The target is a sterol-binding domain protein from the Bacteroidota/Chlorobiota group.

Target sequence: MPKYTSIPEVLESYKERFLPDQAAGVEGVVQLNLTGEGGGEYYMVIKDGTLEIKEGKHENPTVTVTTSAENWLKINNGEANPMSLMMMGKLKVSGSLPMAMKFQSLFRMG

The binder is a 70-residue minibinder.

Starting binder sequence: MLTAKERAEFALDEIQDELGKHFQKNPGDLDDKEIAKRVIRSVIEKLSKKYDVSKKDKDEMLAFFTSMLQ

Folding the sequences together gives this model.
Amino acid sequence: MPKYTSIPEVLESYKERFLPDQAAGVEGVVQLNLTGEGGGEYYMVIKDGTLEIKEGKHENPTVTVTTSAENWLKINNGEANPMSLMMMGKLKVSGSLPMAMKFQSLFRMG
Amino acid sequence: MLTAKERAEFALDEIQDELGKHFQKNPGDLDDKEIAKRVIRSVIEKLSKKYDVSKKDKDEMLAFFTSMLQ
Repeated sequence: MPKYTSIPEVLESYKERFLPDQAAGVEGVVQLNLTGEGGGEYYMVIKDGTLEIKEGKHENPTVTVTTSAENWLKINNGEANPMSLMMMGKLKVSGSLPMAMKFQSLFRMG
Repeated sequence: MLTAKERAEFALDEIQDELGKHFQKNPGDLDDKEIAKRVIRSVIEKLSKKYDVSKKDKDEMLAFFTSMLQ
């Protein structure tokens, strides 16, 4: 099983884990704001079954996910449940709940 | 002047803050599905009323937050 130790490693993995078939008809921008050591601001543009990942802050994201870099690594390593983190106040979703839910289905595990 | 979308988004923000405060103080409540459902529903009902959230958007939030207890 893959084990990620940095945010750039996770982001690179999305290119291989992205499921174009699940992205049919999906259009939007997911902003990812990762706090703490090794974090950063990134956004993912999903359109026409494709994925682009860019560094920085999008002007008008469809949904924004905010959490620590540590928690994002745990999620992608299968060590934490994003919904549980949200209920504990450790992950925040702003904007489109349907897009947040759909985003989880756009990538294979691990 | 807030749109329906903006009212739902402001409500969602405060709902998450209030749920986070509750479950941080009472982490065992998240392990009990019936308690967790009651807390979630109570907070969503209160804040949906506060921000005049539509029934459609309220029901969406209820479904979203309670579905994760499956």

Everything below is computed, not measured: the structures are models, and each change in binding reflects how favorably a structure-predicting model judges that variant's interface.

## Mutant 1: positions 13 and 63

What D to A at position 13 with A to K at position 63 does to binding is strengthen it, the model predicts. In the incumbent, the binder's D13, on helix 1, forms a salt bridge with the target's K92. A13 has no steady contact, and neither A63 nor K63, on helix 4, touches the target steadily. Losing D13's charge may cost little because the binder's D17 also pairs with K92. The two mutations are not separated, so neither earns the credit. Both carry forward.

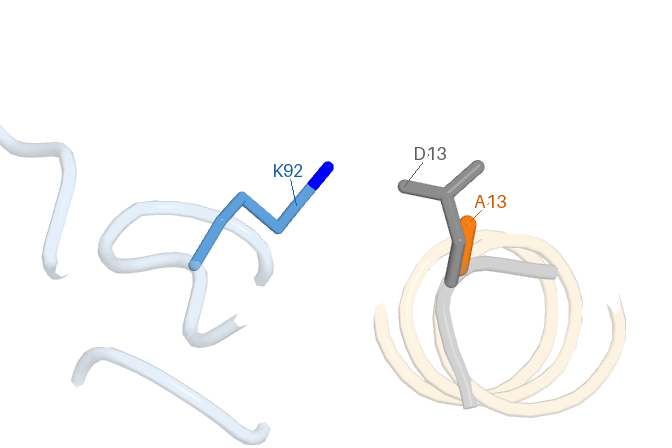
D to A at position 13, near the target's K92; the old side chain is gray, the new one orange and the target's residues blue. In every panel, a dashed line is a polar contact in that particular model; the discussion ignores those that don't recur across predictions.

## Mutant 2: positions 16 and 23

For the variant with Q to N at position 16 and F to I at position 23, the predicted strength of binding shrinks greatly. Both residues sit on the binder's helix 1. Q16 packs against the target's K92 and hydrogen-bonds to the backbone of V93, while F23 packs against M87. The model no longer places the mutant reliably, so its new contacts cannot be read. One possible reason is that N16 is a shorter side chain with less reach, but I23 also gives up an aromatic ring. The incumbent stays.

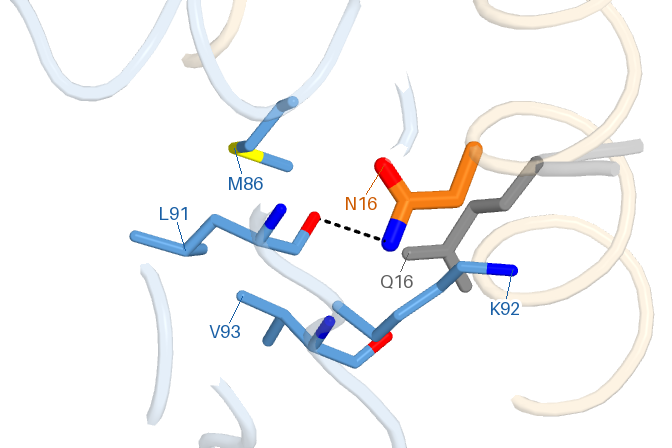
Q to N at position 16, with the target's M86, L91, K92 and V93.

## Mutant 3: positions 12 and 24

L to S at position 12 plus Q to L at position 24 may render the binder, relative to the incumbent, less potent at binding the target, by prediction. On helix 1, the binder's L12 packs against the target's L97; S12 only grazes L97 and V93. Q24 hydrogen-bonds to the backbone of M88 and packs there, whereas L24 keeps no steady contact. A small polar serine probably suits oily L97 poorly, and leucine cannot replace glutamine's side-chain hydrogen bond. Either loss could matter. Neither mutation is kept.

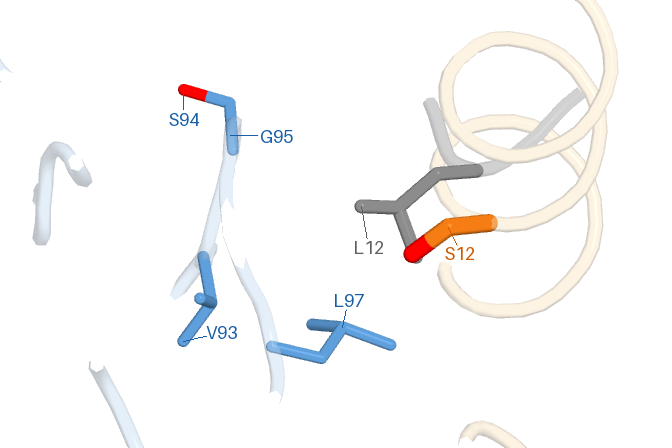
L to S at position 12, with the target's V93, S94, G95 and L97.

## Mutant 4: positions 61 and 65

Tried M to I at position 61 and F to K at position 65; binding to the target drops sharply, per model. Both positions are on the binder's helix 4. I61 still packs against the target's L97, as M61 does. F65 packs against M86 and M87, but K65 makes only slight contact with them. A charged lysine is probably a poor match for two methionines, though the pairing leaves the blame unproven. The incumbent is unchanged.

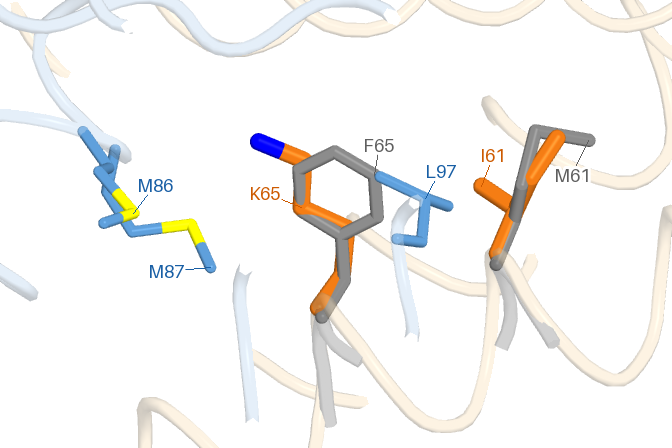
M to I at position 61 and F to K at position 65, with the target's M86, M87 and L97.

## Mutant 5: positions 23 and 65

All told, the variant with F to L at position 23 and F to Y at position 65 binds the target much more weakly, by prediction. Yet the binder's L23 still packs against the target's M87, and Y65 still packs against M86 and M87. Nearby, Q24 and L30 lose their packing on M88, and F64 loses A100. The direct contacts therefore don't explain the size of the fall. Tyrosine's added polarity may be unwelcome beside the methionines, but that is only a possibility. The incumbent stands.

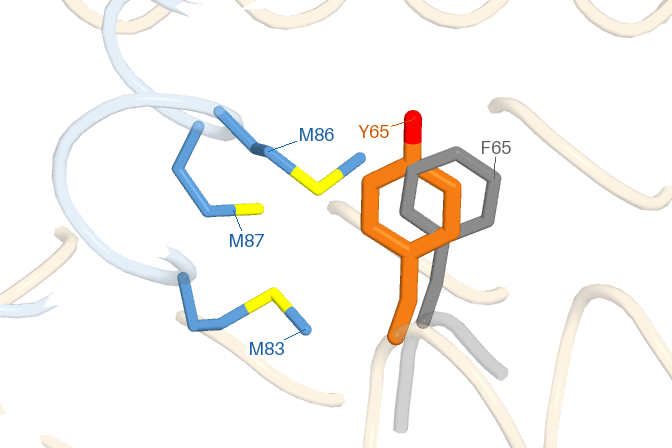
F to Y at position 65, with the target's M83, M86 and M87.

## Mutant 6: positions 61 and 68

What M to Q at position 61 with M to A at position 68 does to binding is strengthen it, in the model's estimate. On the binder's helix 4, Q61 keeps M61's packing on the target's L97, and A68 keeps M68's packing on M83. The binder's F64 also packs on M83 now. The smaller alanine may leave more room for that neighboring ring, although the combined test cannot show which mutation helps. Both join the incumbent.

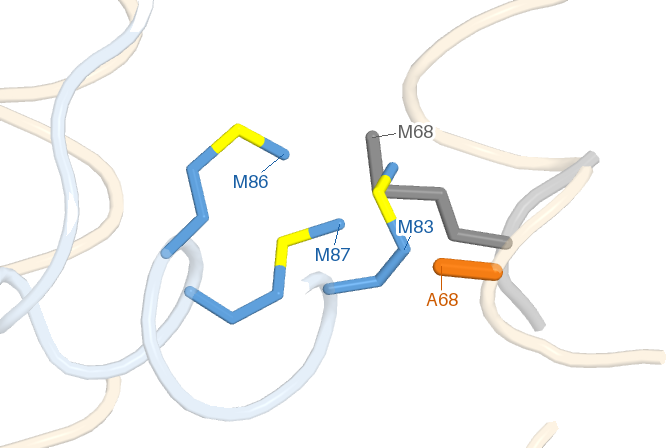
M to A at position 68, with the target's M83, M86 and M87.

## Mutant 7: positions 24 and 61

For the variant with Q to E at position 24 and Q back to M at position 61, the predicted strength of binding shrinks. The binder's Q24 hydrogen-bonds to the backbone of the target's M88 and packs on that residue; E24 has no steady contact. M61 packs on L97 just as Q61 does. The clearest loss is at position 24, where a negative charge may fit less well than a neutral amide. Still, the reversal at 61 could contribute. Neither mutation is kept.

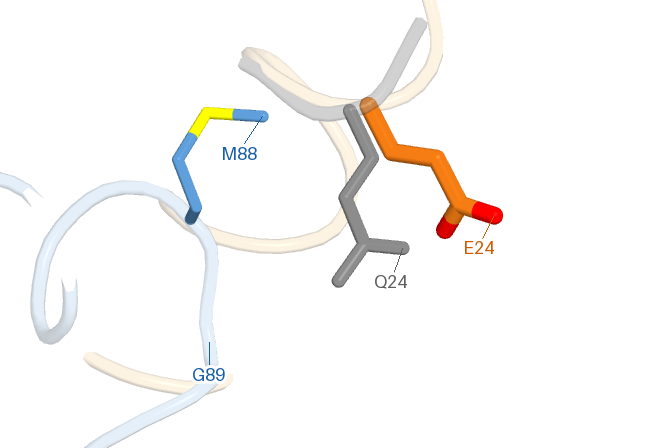
Q to E at position 24, with the target's M88 and G89.

## Mutant 8: positions 61 and 64

Q to R at position 61 plus F to L at position 64 may render the binder, relative to the incumbent, less potent at binding the target, the model suggests. On helix 4, R61 loses Q61's packing on the target's L97. The binder's F64 reaches M83, M86, L97, A100 and M101, whereas L64 packs on L97, P98 and M101. Leucine is smaller than phenylalanine and probably covers less of this oily patch. With R61 changing too, the cause stays shared. The incumbent is kept.

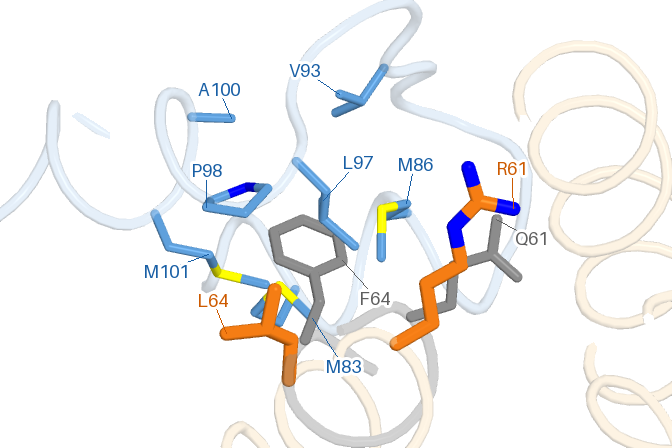
Q to R at position 61 and F to L at position 64, with the target's M83, M86, V93, L97, P98, A100 and M101.

## Mutant 9: positions 30 and 67

Tried L to M at position 30 and S to G at position 67; binding to the target drops sharply, per model. In the incumbent, the binder's L30, on helix 2, packs against the target's M87 and M88, while S67, on helix 4, only brushes M101. The predicted arrangement of the mutant is too uncertain to show what replaces those contacts. Methionine is hydrophobic too, so polarity alone doesn't account for the result. The incumbent remains.

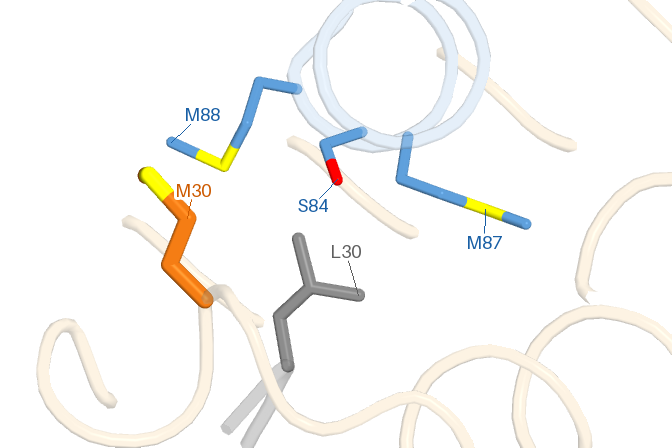
L to M at position 30, laid onto the earlier design's pose, with the target's S84, M87 and M88.

## Mutant 10: positions 19 and 65

All told, the variant with L to A at position 19 and F to M at position 65 binds the target more weakly, by prediction. On the binder's helix 1, L19 and A19 alike make only marginal contact with the target's M87. On helix 4, M65 keeps F65's packing on M86 and M87. The contact list doesn't settle the matter; losing the aromatic ring at 65 may play a part. Neither mutation is adopted.

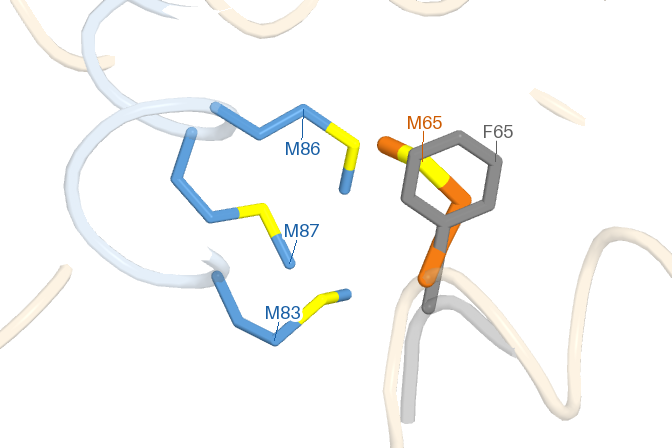
F to M at position 65, with the target's M83, M86 and M87.

## Mutant 11: positions 19 and 30

What L to Y at position 19 with L to V at position 30 does to binding is weaken it greatly, the model predicts. The binder's L19 has only a light touch on the target's M87, while L30 packs on M87 and M88. The model gives no dependable placement for the mutant, so the fate of those contacts is unknown. Valine's smaller side chain may fill the space by M87 and M88 less well, but the bulkier Y19 is an equally open suspect. The incumbent holds its place.

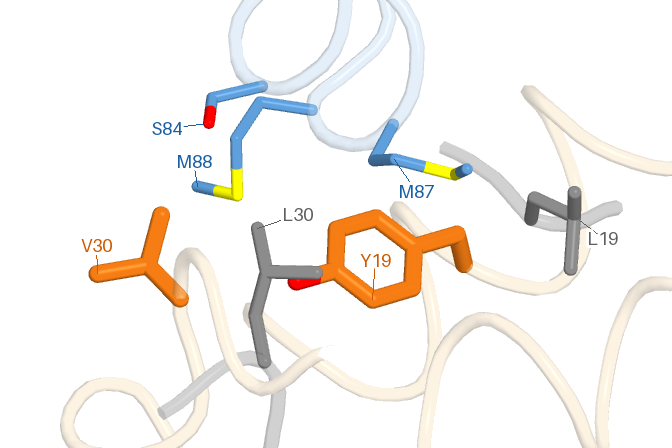
L to Y at position 19 and L to V at position 30, laid onto the earlier design's pose, with the target's S84, M87 and M88.

## Mutant 12: positions 17 and 40

For the variant with D to N at position 17 and I to L at position 40, the predicted strength of binding persists, about level with the incumbent. On helix 1, the binder's D17 has a salt bridge with the target's K92; N17 has a hydrogen bond to it instead. On helix 3, L40 packs against M87 as I40 does. A polar partner for K92 may be enough here, and the two similar oily side chains look interchangeable. With no predicted gain, neither mutation is carried forward.

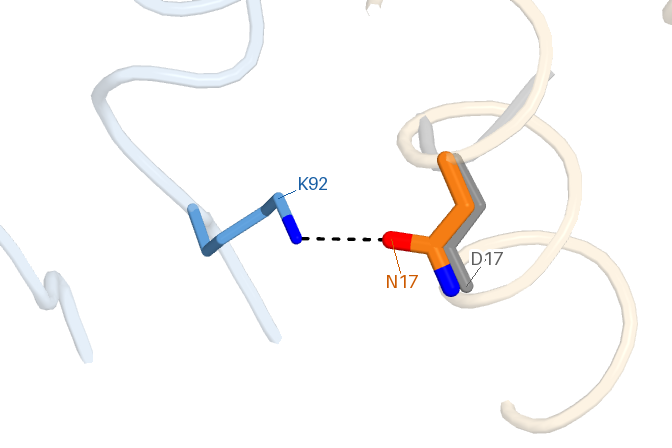
D to N at position 17, with the target's K92.

## Mutant 13: positions 17 and 64

D to F at position 17 plus F to R at position 64 may render the binder, relative to the incumbent, far less potent at binding the target, by prediction. The binder's D17 pairs with the target's K92, and F64 packs across M83, M86, L97, A100 and M101. No trustworthy arrangement emerges for the mutant. The swap puts an oily ring where a charge partner was and a positive charge where an oily ring was, so both mutations are plausible causes. The incumbent stays.

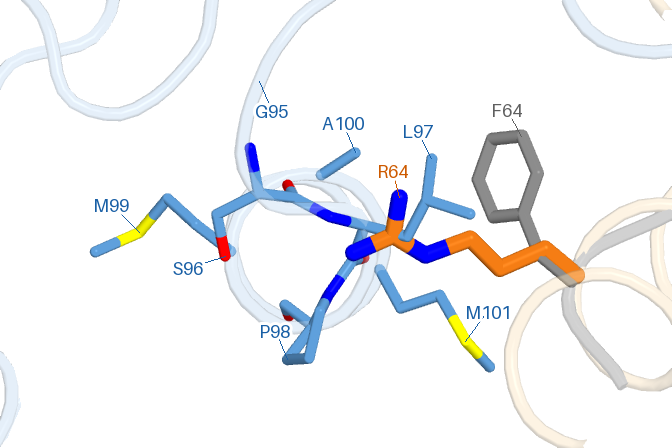
F to R at position 64, laid onto the earlier design's pose, with the target's G95, S96, L97, P98, M99, A100 and M101.

## Mutant 14: positions 16 and 65

Tried Q to T at position 16 and F to Q at position 65; binding to the target drops sharply, per model. The binder's Q16 packs on the target's K92 and hydrogen-bonds to the backbone of V93, while F65 packs on M86 and M87. The mutant's contacts can't be read with any confidence. Threonine is shorter than glutamine, and Q65 places a polar group by the methionines; either may hurt. Neither mutation is kept.

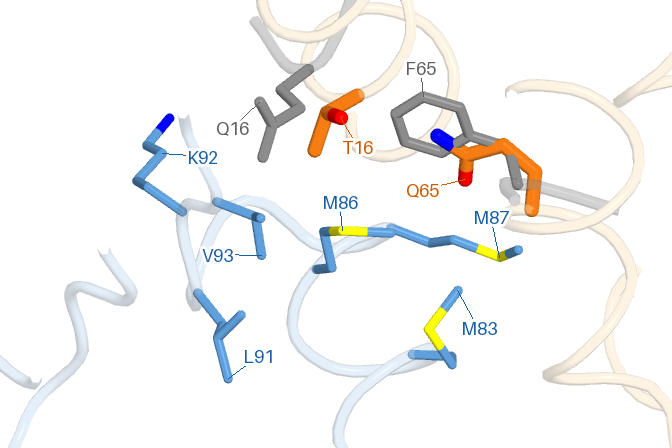
Q to T at position 16 and F to Q at position 65, with the target's M83, M86, M87, L91, K92 and V93.

## Mutant 15: positions 9 and 41

All told, the variant with E to Q at position 9 and R to Y at position 41 binds the target more strongly, by prediction. On the binder's helix 1, E9 only skims the target's G95, while Q9 packs on G95 and hydrogen-bonds to its backbone. On helix 3, neither R41 nor Y41 has a steady target contact. The neutral amide at 9 offers a plausible reason, but a contribution from Y41 can't be excluded. Both mutations enter the incumbent.

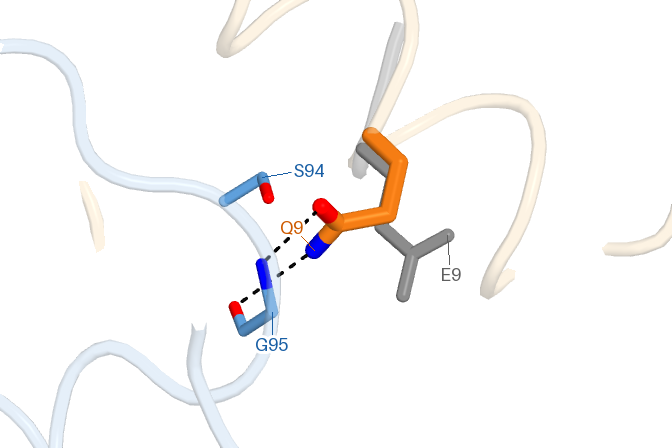
E to Q at position 9, with the target's S94 and G95.

## Mutant 16: positions 23 and 24

What F to N at position 23 with Q to V at position 24 does to binding is weaken it greatly, in the model's estimate. The binder's F23 packs on the target's M87, and its neighbor Q24 hydrogen-bonds to the backbone of M88. The mutant's pose is left unsettled. The pair reverses the local chemistry, polar where it was aromatic and oily where it was polar, which may explain the fall without dividing the blame. The incumbent is unchanged.

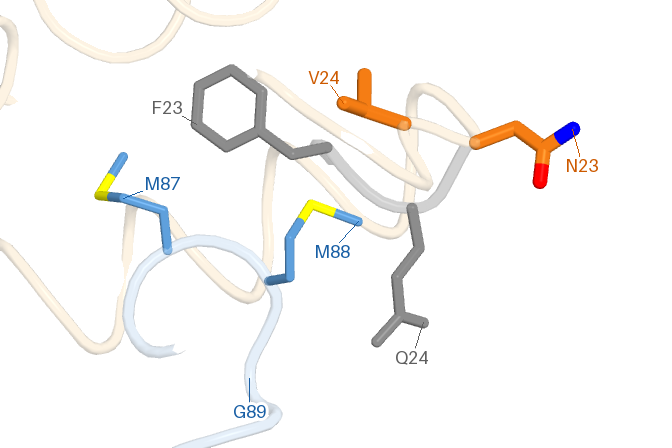
F to N at position 23 and Q to V at position 24, with the target's M87, M88 and G89.

## Mutant 17: positions 9 and 40

For the variant with Q to R at position 9 and I to E at position 40, the predicted strength of binding shrinks greatly. The binder's Q9 packs on the target's G95 and hydrogen-bonds to its backbone, while I40 packs on M87. The model cannot settle on a pose for the mutant. A charged glutamate is probably unsuited to the oily spot at M87, but the larger, charged R9 may also disturb its site. Neither mutation is kept.

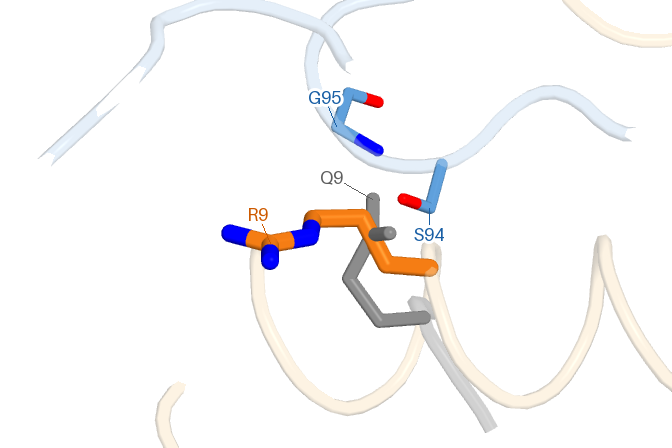
Q to R at position 9, laid onto the earlier design's pose, with the target's S94 and G95.

## The final design

The overall best is the incumbent formed at mutant 15. It carries E to Q at position 9, D to A at 13, R to Y at 41, M to Q at 61, A to K at 63 and M to A at 68. Its binding is predicted to be far stronger than the starting design's.

Final binder sequence: MLTAKERAQFALAEIQDELGKHFQKNPGDLDDKEIAKRVIYSVIEKLSKKYDVSKKDKDEQLKFFTSALQ

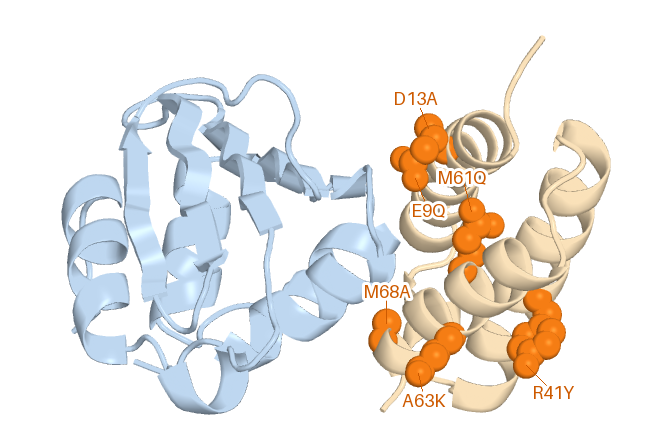
The whole final complex, with the target pale blue, the binder pale orange and the side chains that differ from the start shown as orange spheres.

## What this target wants from a binder

The predictions favor an oily, partly aromatic core with selected polar contacts around it. Binder residues F64 and F65 cover much of the target's methionine-rich surface, and F64 also reaches L97 and A100. Every replacement tried at either position accompanies a predicted loss, so keeping both phenylalanines is the safer choice. F23 and L30, which meet M87, deserve similar care, though all their replacements were tested in pairs. Position 40 seems to accept isoleucine or leucine; glutamate there is doubtful.

Along helix 1, the predictions favor glutamine at 9, 16 and 24, where its side chain hydrogen-bonds to the target backbone at G95, V93 and M88. The shorter or differently charged substitutes tried there fare worse, again always with a partner mutation. L12 suits L97 better than serine appears to. For K92, aspartate or asparagine at 17 looks workable, and a second acid at 13 seems unnecessary.

On helix 4, glutamine at 61 and alanine at 68 belong to a favorable pair, but their separate effects are unknown. The same doubt covers K63 and Y41, which have no steady target contact. What to avoid, above all, is placing charge or strong polarity against the methionines, or trading away a backbone hydrogen bond for an oily side chain.